A tryptophan on a strand of the target, molybdopterin synthase catalytic subunit 1, is the landmark of this binding site. A second tryptophan lies nearby, followed by a loop carrying histidine, proline and aspartate. The binder is a helical minibinder of 90 residues. Nothing is measured in the lab: every structure and outcome is computed.

Target sequence: MNEVRIAAISAEPLDVDTHLAAVDDPALGGVTTFIGRVRDNDPDAQTPVVGLEYSSHPDAETALQTIAQKAAADAVGDARVVVAVSHRIGRLDVGDAAVVIAVAAEHRAEAFAVCRAVIEDIKTSLPVWKRQVESDGTTSWKGIGG

Starting binder sequence: GVERARRRLRRIVERTLEMALEAAERAGLTREYRDLLDVMREFAAYQLKTAGSATEEEVKVRAQAFVDFATKNMPDLPDFVRAARKLARQ

Modelled complex:
Amino acid sequence: MNEVRIAAISAEPLDVDTHLAAVDDPALGGVTTFIGRVRDNDPDAQTPVVGLEYSSHPDAETALQTIAQKAAADAVGDARVVVAVSHRIGRLDVGDAAVVIAVAAEHRAEAFAVCRAVIEDIKTSLPVWKRQVESDGTTSWKGIGG
Amino acid sequence: GVERARRRLRRIVERTLEMALEAAERAGLTREYRDLLDVMREFAAYQLKTAGSATEEEVKVRAQAFVDFATKNMPDLPDFVRAARKLARQ
Repeated sequence: MNEVRIAAISAEPLDVDTHLAAVDDPALGGVTTFIGRVRDNDPDAQTPVVGLEYSSHPDAETALQTIAQKAAADAVGDARVVVAVSHRIGRLDVGDAAVVIAVAAEHRAEAFAVCRAVIEDIKTSLPVWKRQVESDGTTSWKGIGG
Repeated sequence: GVERARRRLRRIVERTLEMALEAAERAGLTREYRDLLDVMREFAAYQLKTAGSATEEEVKVRAQAFVDFATKNMPDLPDFVRAARKLARQ
């Protein structure tokens, strides 16, 4: 049975170990994680990024659950897949995790494929937006998915 | 009913965007707010695209959330902030 065990929008720092534990299952030996961190460089920025702030639509948590459920349901074959995912909101510093995904599956190919599908759909569809702050005080906004 | 709430959401979203642009223009800050206004349009489009499955109460929350997002991020335009908050209460 495919399952989403965490799909959360969080104002608090994300914990990778919590997500890995959430997908722990003795029958599922292929486990992967993705961590999206705040970087100090952006091609559109003229000075280094020093921080950012994520804002979310009130439906963002439901949208994240739908994204994760769809990715798990689209897994090929009869493979069982378990997903845990969170997206951070509020103020983040360089190096902070903005998104954490853990996927456990019977085999590694399914784990990678579902993890990839989750992050790609977050980037295209999750109703979050980020405001970047540069070292010179300049701010800019990035569109849906951050 | 829910259809009336959806029409109100559209009106609040569209009027808030219009007021934000007008206020930025009067203040000479259109360039500074360009990216935010684009994000506000995306936020608004998401709101309206997904409104068909929302309850009347969820639609009210969405309208307030949009105004809150706009006013939080345009603090240098106090007349806009005041007008947008008043619109959301109607």

The binder meets the target with its second and third helices. Its Asp35, Leu36, Val39, Phe69 and Asn73 surround the landmark, target Trp141, while its Val39, Glu42 and Phe43 touch target Trp129. Binder Phe43, Tyr46, Gln47, Val61, Arg62 and Ala65 face the target loop of His57, Pro58 and Asp59. Each round mutates the template, meaning the best design so far, and is judged against it.

Round 1 mutates Val39 to Leu and Glu42 to Gly, and the variant is expected to fall far short of the template in binding. In the template, these second-helix residues share target Trp129: the valine lies against it and Trp141, while the glutamate hydrogen bonds to it and to the backbone of Ile144. The variant cannot be placed reliably on the target, so its contacts are unknown, and the loss cannot be divided between the mutations.

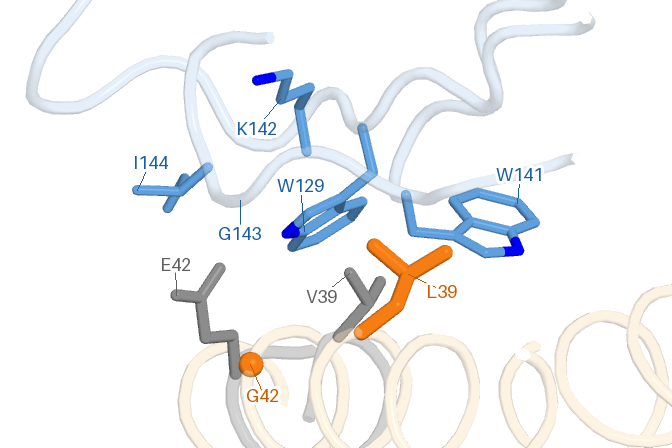
Val39 to Leu and Glu42 to Gly, overlaid on the template's pose, with old side chains gray, new ones orange, and target residues including Trp129, Trp141 and Ile144 blue. Dashes in these pictures mark polar contacts in a single prediction; the text follows the consensus of the predictions, so the two can differ.

In round 2, Glu42 to Gln with Val61 to Ala makes the predicted interaction weaker. Glutamine keeps the backbone hydrogen bond to target Ile144 but lets go of Trp129 and Gly143. On the third helix, the short alanine no longer holds contact with target Pro58. Either loss could account for the result.

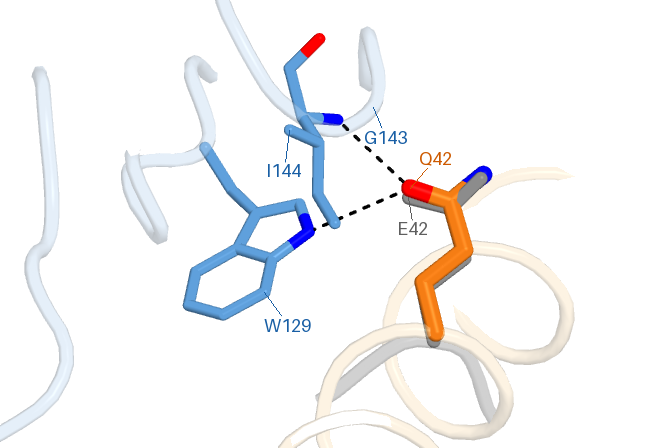
Glu42 to Gln beside target Trp129, Gly143 and Ile144.

Round 3, Glu42 to Met with Tyr46 to Leu, is predicted to reduce affinity. Methionine rests against target Gly143 and Ile144 without the glutamate's hydrogen bonds, while leucine still meets His57 and Pro127. Contacts with the target loop also shift: binder Phe43 and Thr50 pick up Pro58 and Asp59, while Val61 leaves Pro58 and Arg62 leaves His57. The missing hydrogen bonds are a plausible cause, though not an isolated one.

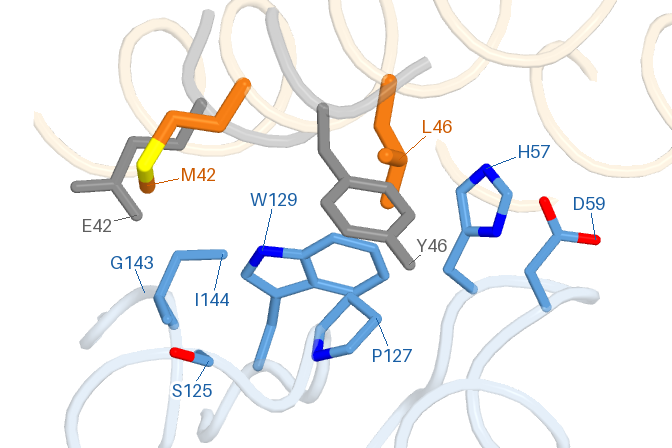
Glu42 to Met and Tyr46 to Leu near target His57, Pro127, Trp129 and Ile144.

Round 4 sets Arg62 to Tyr against the template: the variant is modelled to bind much more tightly. This third-helix arginine touches target His57 and forms a salt bridge with Asp59. Tyrosine gives up the salt bridge but lies against both His57 and Pro58, and binder Tyr46 gains a hydrogen bond to Asp59. A flat aromatic ring probably suits the histidine and proline rings better than a flexible charged chain does. This variant becomes the template.

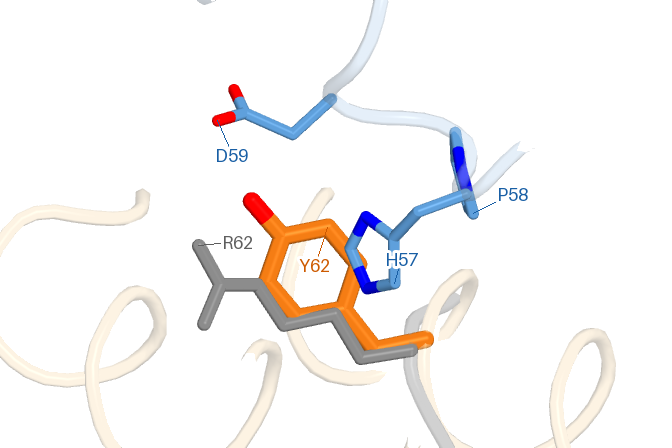
Arg62 to Tyr beside target His57, Pro58 and Asp59.

In round 5, Phe69 to Tyr appears in the model to leave the binder much worse at binding. From the third helix, phenylalanine spans target Ser55 and Trp141, whereas tyrosine keeps only Ser55. The sole difference is a hydroxyl, which suggests that this spot lacks room or a partner for a polar tip.

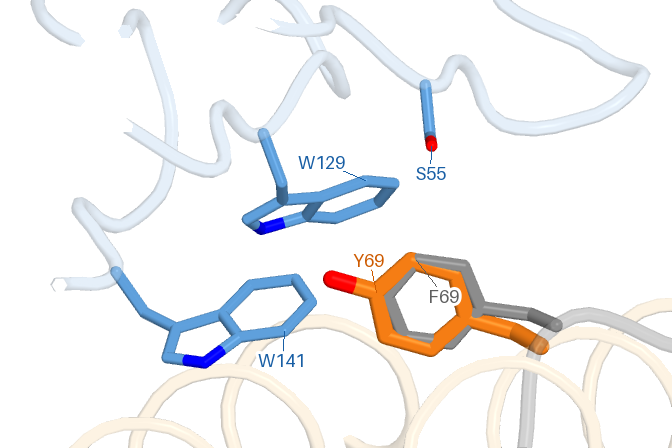
Phe69 to Tyr with target Ser55, Trp129 and Trp141.

Given Val39 to His in round 6, binding is expected to fall well below the template's. Histidine retains both target tryptophans and also reaches Lys142 and Gly143, hydrogen bonding to the latter's backbone. However, binder Asp35 loses Trp141, Glu42 loses Gly143, and Gln47 loses its hydrogen bond to His57. The larger, polar ring seems to make its own contacts at the expense of the surrounding helix.

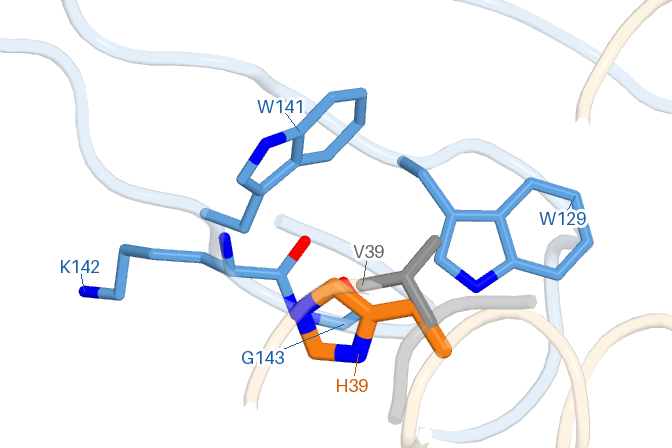
Val39 to His among target Trp129, Trp141, Lys142 and Gly143.

In round 7, Thr50 to Glu weakens the computed interaction. This second-helix threonine touches target Asp59, so glutamate brings one negative charge close to another, and repulsion is the likely cost. Binder Tyr62 also trades its contact with target Pro58 for a hydrogen bond to Asp59.

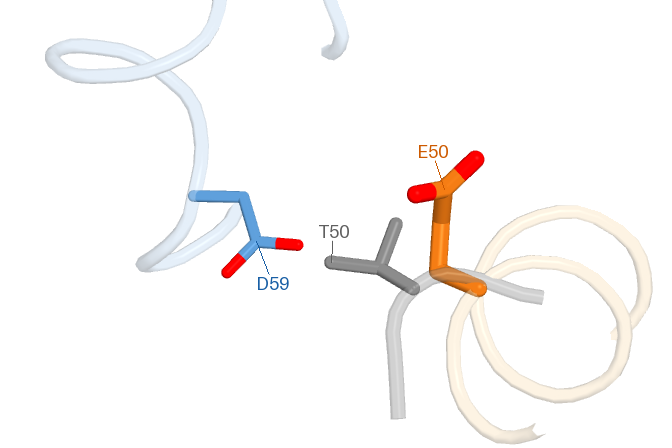
Thr50 to Glu next to target Asp59.

Round 8, Asp35 to Glu with Glu58 to Arg, is predicted to preserve affinity. Glu35 stays on target Trp141, hydrogen bonds to its backbone and adds Ser140. Binder position 58, on the third helix, has no stable target contact as glutamate, but as arginine it forms a salt bridge with Asp59 and a hydrogen bond to the backbone of target Pro58. Binder Tyr62 replaces Tyr46 in bonding to Asp59, and Gln47 loses its bond to His57. Gains and losses may cancel, and the template stays.

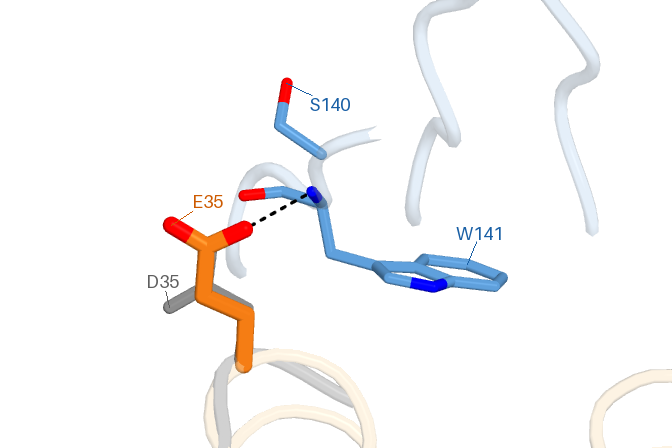
Asp35 to Glu beside target Ser140 and Trp141.

Round 9 compares Asp35 to Phe with the template: the variant is predicted to bind more weakly. Aspartate sits against target Trp141, while phenylalanine only grazes it. Aromatic rings often pair well with tryptophan, but this position apparently offers the wrong geometry.

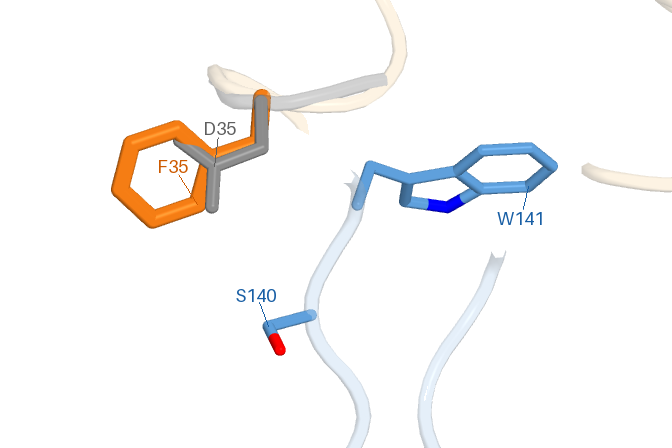
Asp35 to Phe beside target Ser140 and Trp141.

In round 10, Asp35 to Ser with Val39 to Met leaves modelled binding far worse. Serine touches target Ser140 and Trp141 and bonds to the latter's backbone, and methionine keeps both tryptophans. Binder Tyr46 gains Ile144, but Glu42 loses Gly143 and its hydrogen bond to Trp129, and Tyr62 loses Pro58. As with histidine, extra bulk at position 39 may displace Glu42, although the serine could also contribute.

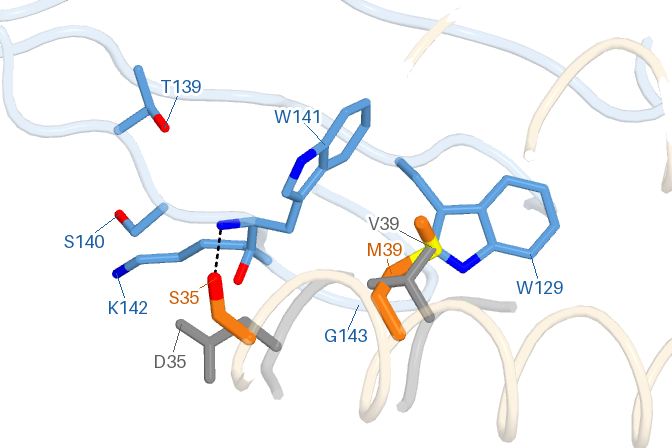
Asp35 to Ser and Val39 to Met near target Trp129, Ser140, Trp141 and Gly143.

With Val39 to Ala, the round 11 variant is expected to fall short of the template in binding. Alanine still touches both target tryptophans, and binder Phe69 now reaches Trp129, so no lost contact explains the drop. A lone methyl group presumably fills the space less completely than valine's branched side chain.

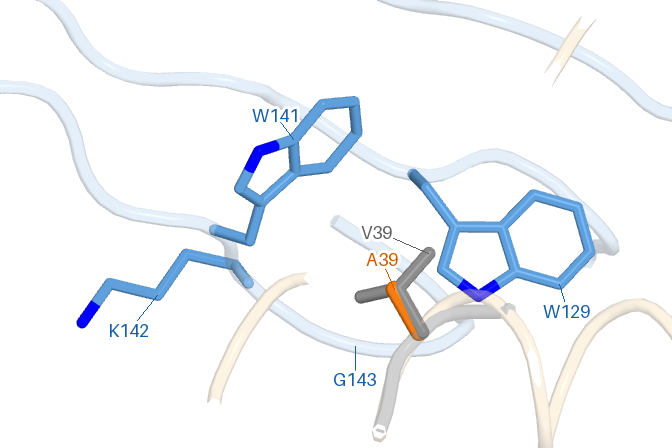
Val39 to Ala with target Trp129 and Trp141.

In round 12, Glu42 to Gly alone makes the predicted interaction weaker. The hydrogen bonds to target Trp129 and Ile144 disappear, and glycine merely brushes Ile144 and Gly145. Binder Val39 and Tyr46 pick up Lys142 and Ile144, while Tyr62 loses Pro58. The lost bonds probably matter, as may glycine's tendency to loosen helices. The drop is smaller than in round 1, hinting that Leu39 adds a cost there, though the templates differ.

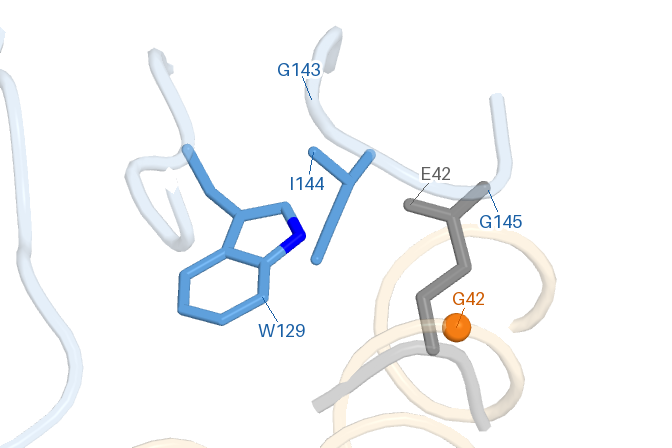
Glu42 to Gly near target Trp129, Gly143, Ile144 and Gly145.

Round 13, Gln47 to Ser with Glu58 to Arg, is predicted to enhance affinity greatly. On the second helix, serine keeps the hydrogen bond to target His57 without glutamine's bulk against the ring. Arg58 lies along target Pro58, bonds to its backbone and pairs with Asp59, which also gains hydrogen bonds from binder Thr50 and Tyr62 while losing that from Tyr46. Since Arg58 brings no net gain alongside Glu35 in round 8, the smaller serine may help the loop settle, but neither mutation is tested alone. Both are carried into the new template.

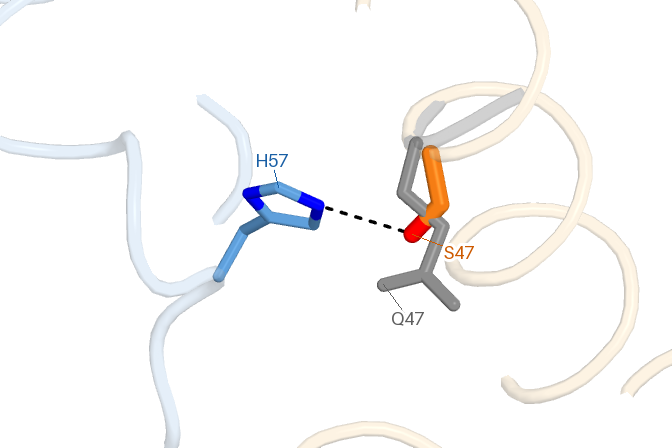
Gln47 to Ser next to target His57.

Round 14 sets Phe43 to Tyr with Lys72 to Arg against this template: the two designs are computed to bind about equally. Tyr43 keeps target His57 and Trp129 but loses Pro58, and Arg72, on the third helix, drops the lysine's salt bridge to target Glu53. That bridge therefore seems dispensable, at least in this pairing. Neither mutation is kept.

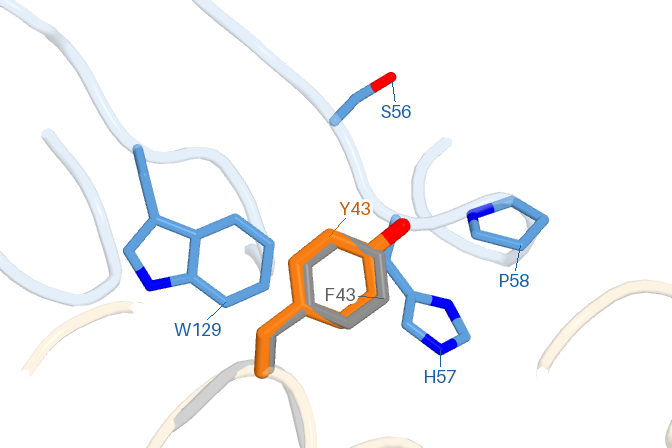
Phe43 to Tyr among target Ser56, His57, Pro58 and Trp129.

In round 15, Lys86 to Glu leaves modelled binding no better or worse. The position is on the fourth helix and holds no lasting target contact with either side chain, which probably explains why reversing its charge matters so little. The template stays.

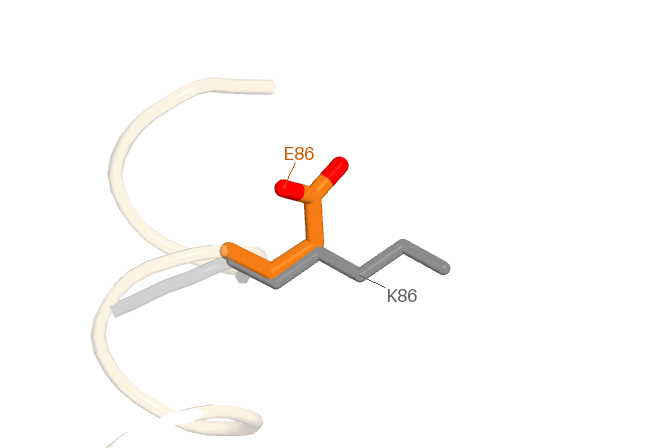
Lys86 to Glu, with no target residue near enough to draw.

Given Arg4 to Glu and Thr71 to Val in round 16, the variant is expected to roughly equal the template in binding. These residues, on the first and third helices, do not engage the target steadily before or after mutation, and neither change is carried forward.

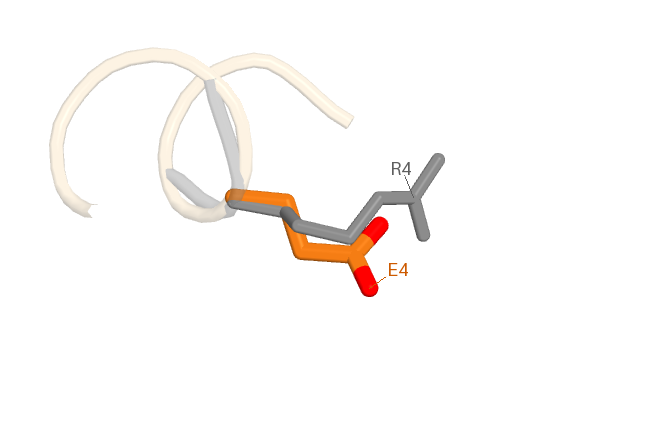
Arg4 to Glu, with no target residue close enough to show.

In round 17, Tyr46 to Thr with Asn73 to Val weakens the predicted interaction. Threonine still meets target His57 and Pro127, and valine still meets Trp141. Binder Ser47 adds a backbone hydrogen bond to His57, Phe69 reaches Trp129, and Lys72 bonds to Ser55. The contacts alone do not explain the result, though the loss of tyrosine's broad ring, or the strain of beta-branched residues in helices, might.

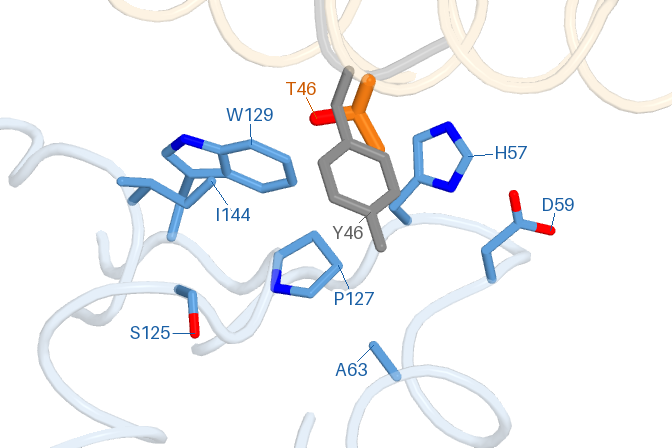
Tyr46 to Thr near target His57, Asp59, Pro127 and Trp129.

Round 18, Leu36 to Trp with Glu42 to Leu, is predicted to reduce affinity sharply. Leu36 nestles against target Trp141, which its bulky replacement hardly reaches. Leu42 cannot make the glutamate's hydrogen bonds and only skims Trp129 and Ile144. Binder Glu32 gains a hydrogen bond to target Thr139, while Thr50 loses its bond to Asp59. Both mutations loosen contacts along the second helix, so both may contribute.

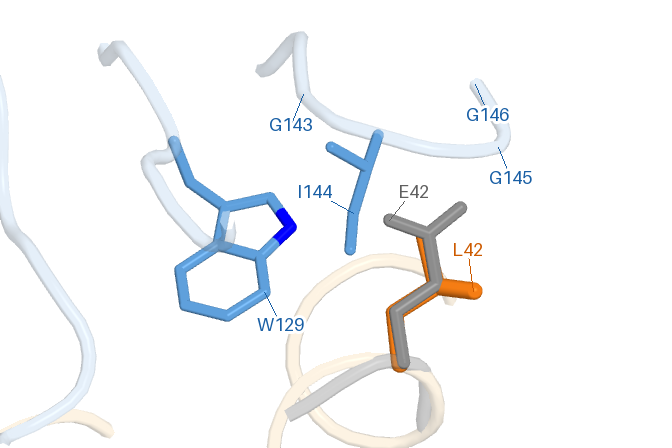
Glu42 to Leu near target Trp129, Gly143 and Ile144.

The best design overall is the round 13 variant, which carries Gln47 to Ser, Glu58 to Arg and Arg62 to Tyr. It is predicted to bind far better than the starting design, and its interface is modelled with confidence.

Final binder sequence: GVERARRRLRRIVERTLEMALEAAERAGLTREYRDLLDVMREFAAYSLKTAGSATEERVKVYAQAFVDFATKNMPDLPDFVRAARKLARQ

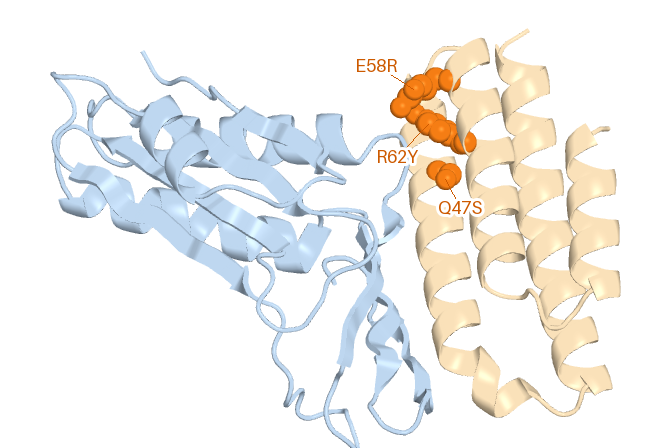
The whole final complex, with the target pale blue, the binder pale orange, and the mutated side chains Ser47, Arg58 and Tyr62 as orange spheres.

Around target Trp129 and Trp141, the predictions favor a closely fitted nonpolar surface, with valine at binder position 39 and phenylalanine at 69, flanked by Asp35 and Leu36. They also favor glutamate at 42, which hydrogen bonds to Trp129 and the Ile144 backbone. Every variant lacking it fares worse, though only glycine is tested alone. At the target loop of His57, Pro58 and Asp59, they favor tyrosine at 62, and a small hydrogen-bonding serine at 47 together with a positive arginine at 58. Aromatic rings at 43 and 46 link that loop to target Trp129 and Pro127 in the best design.

The predictions argue against enlarging or shrinking Val39, adding a hydroxyl to Phe69, placing phenylalanine at 35, removing the carboxylate at 42, or putting a negative charge at 50 beside target Asp59. They tolerate the changes tried away from the interface, and they favor new contacts most clearly where the fit around the tryptophans stays intact.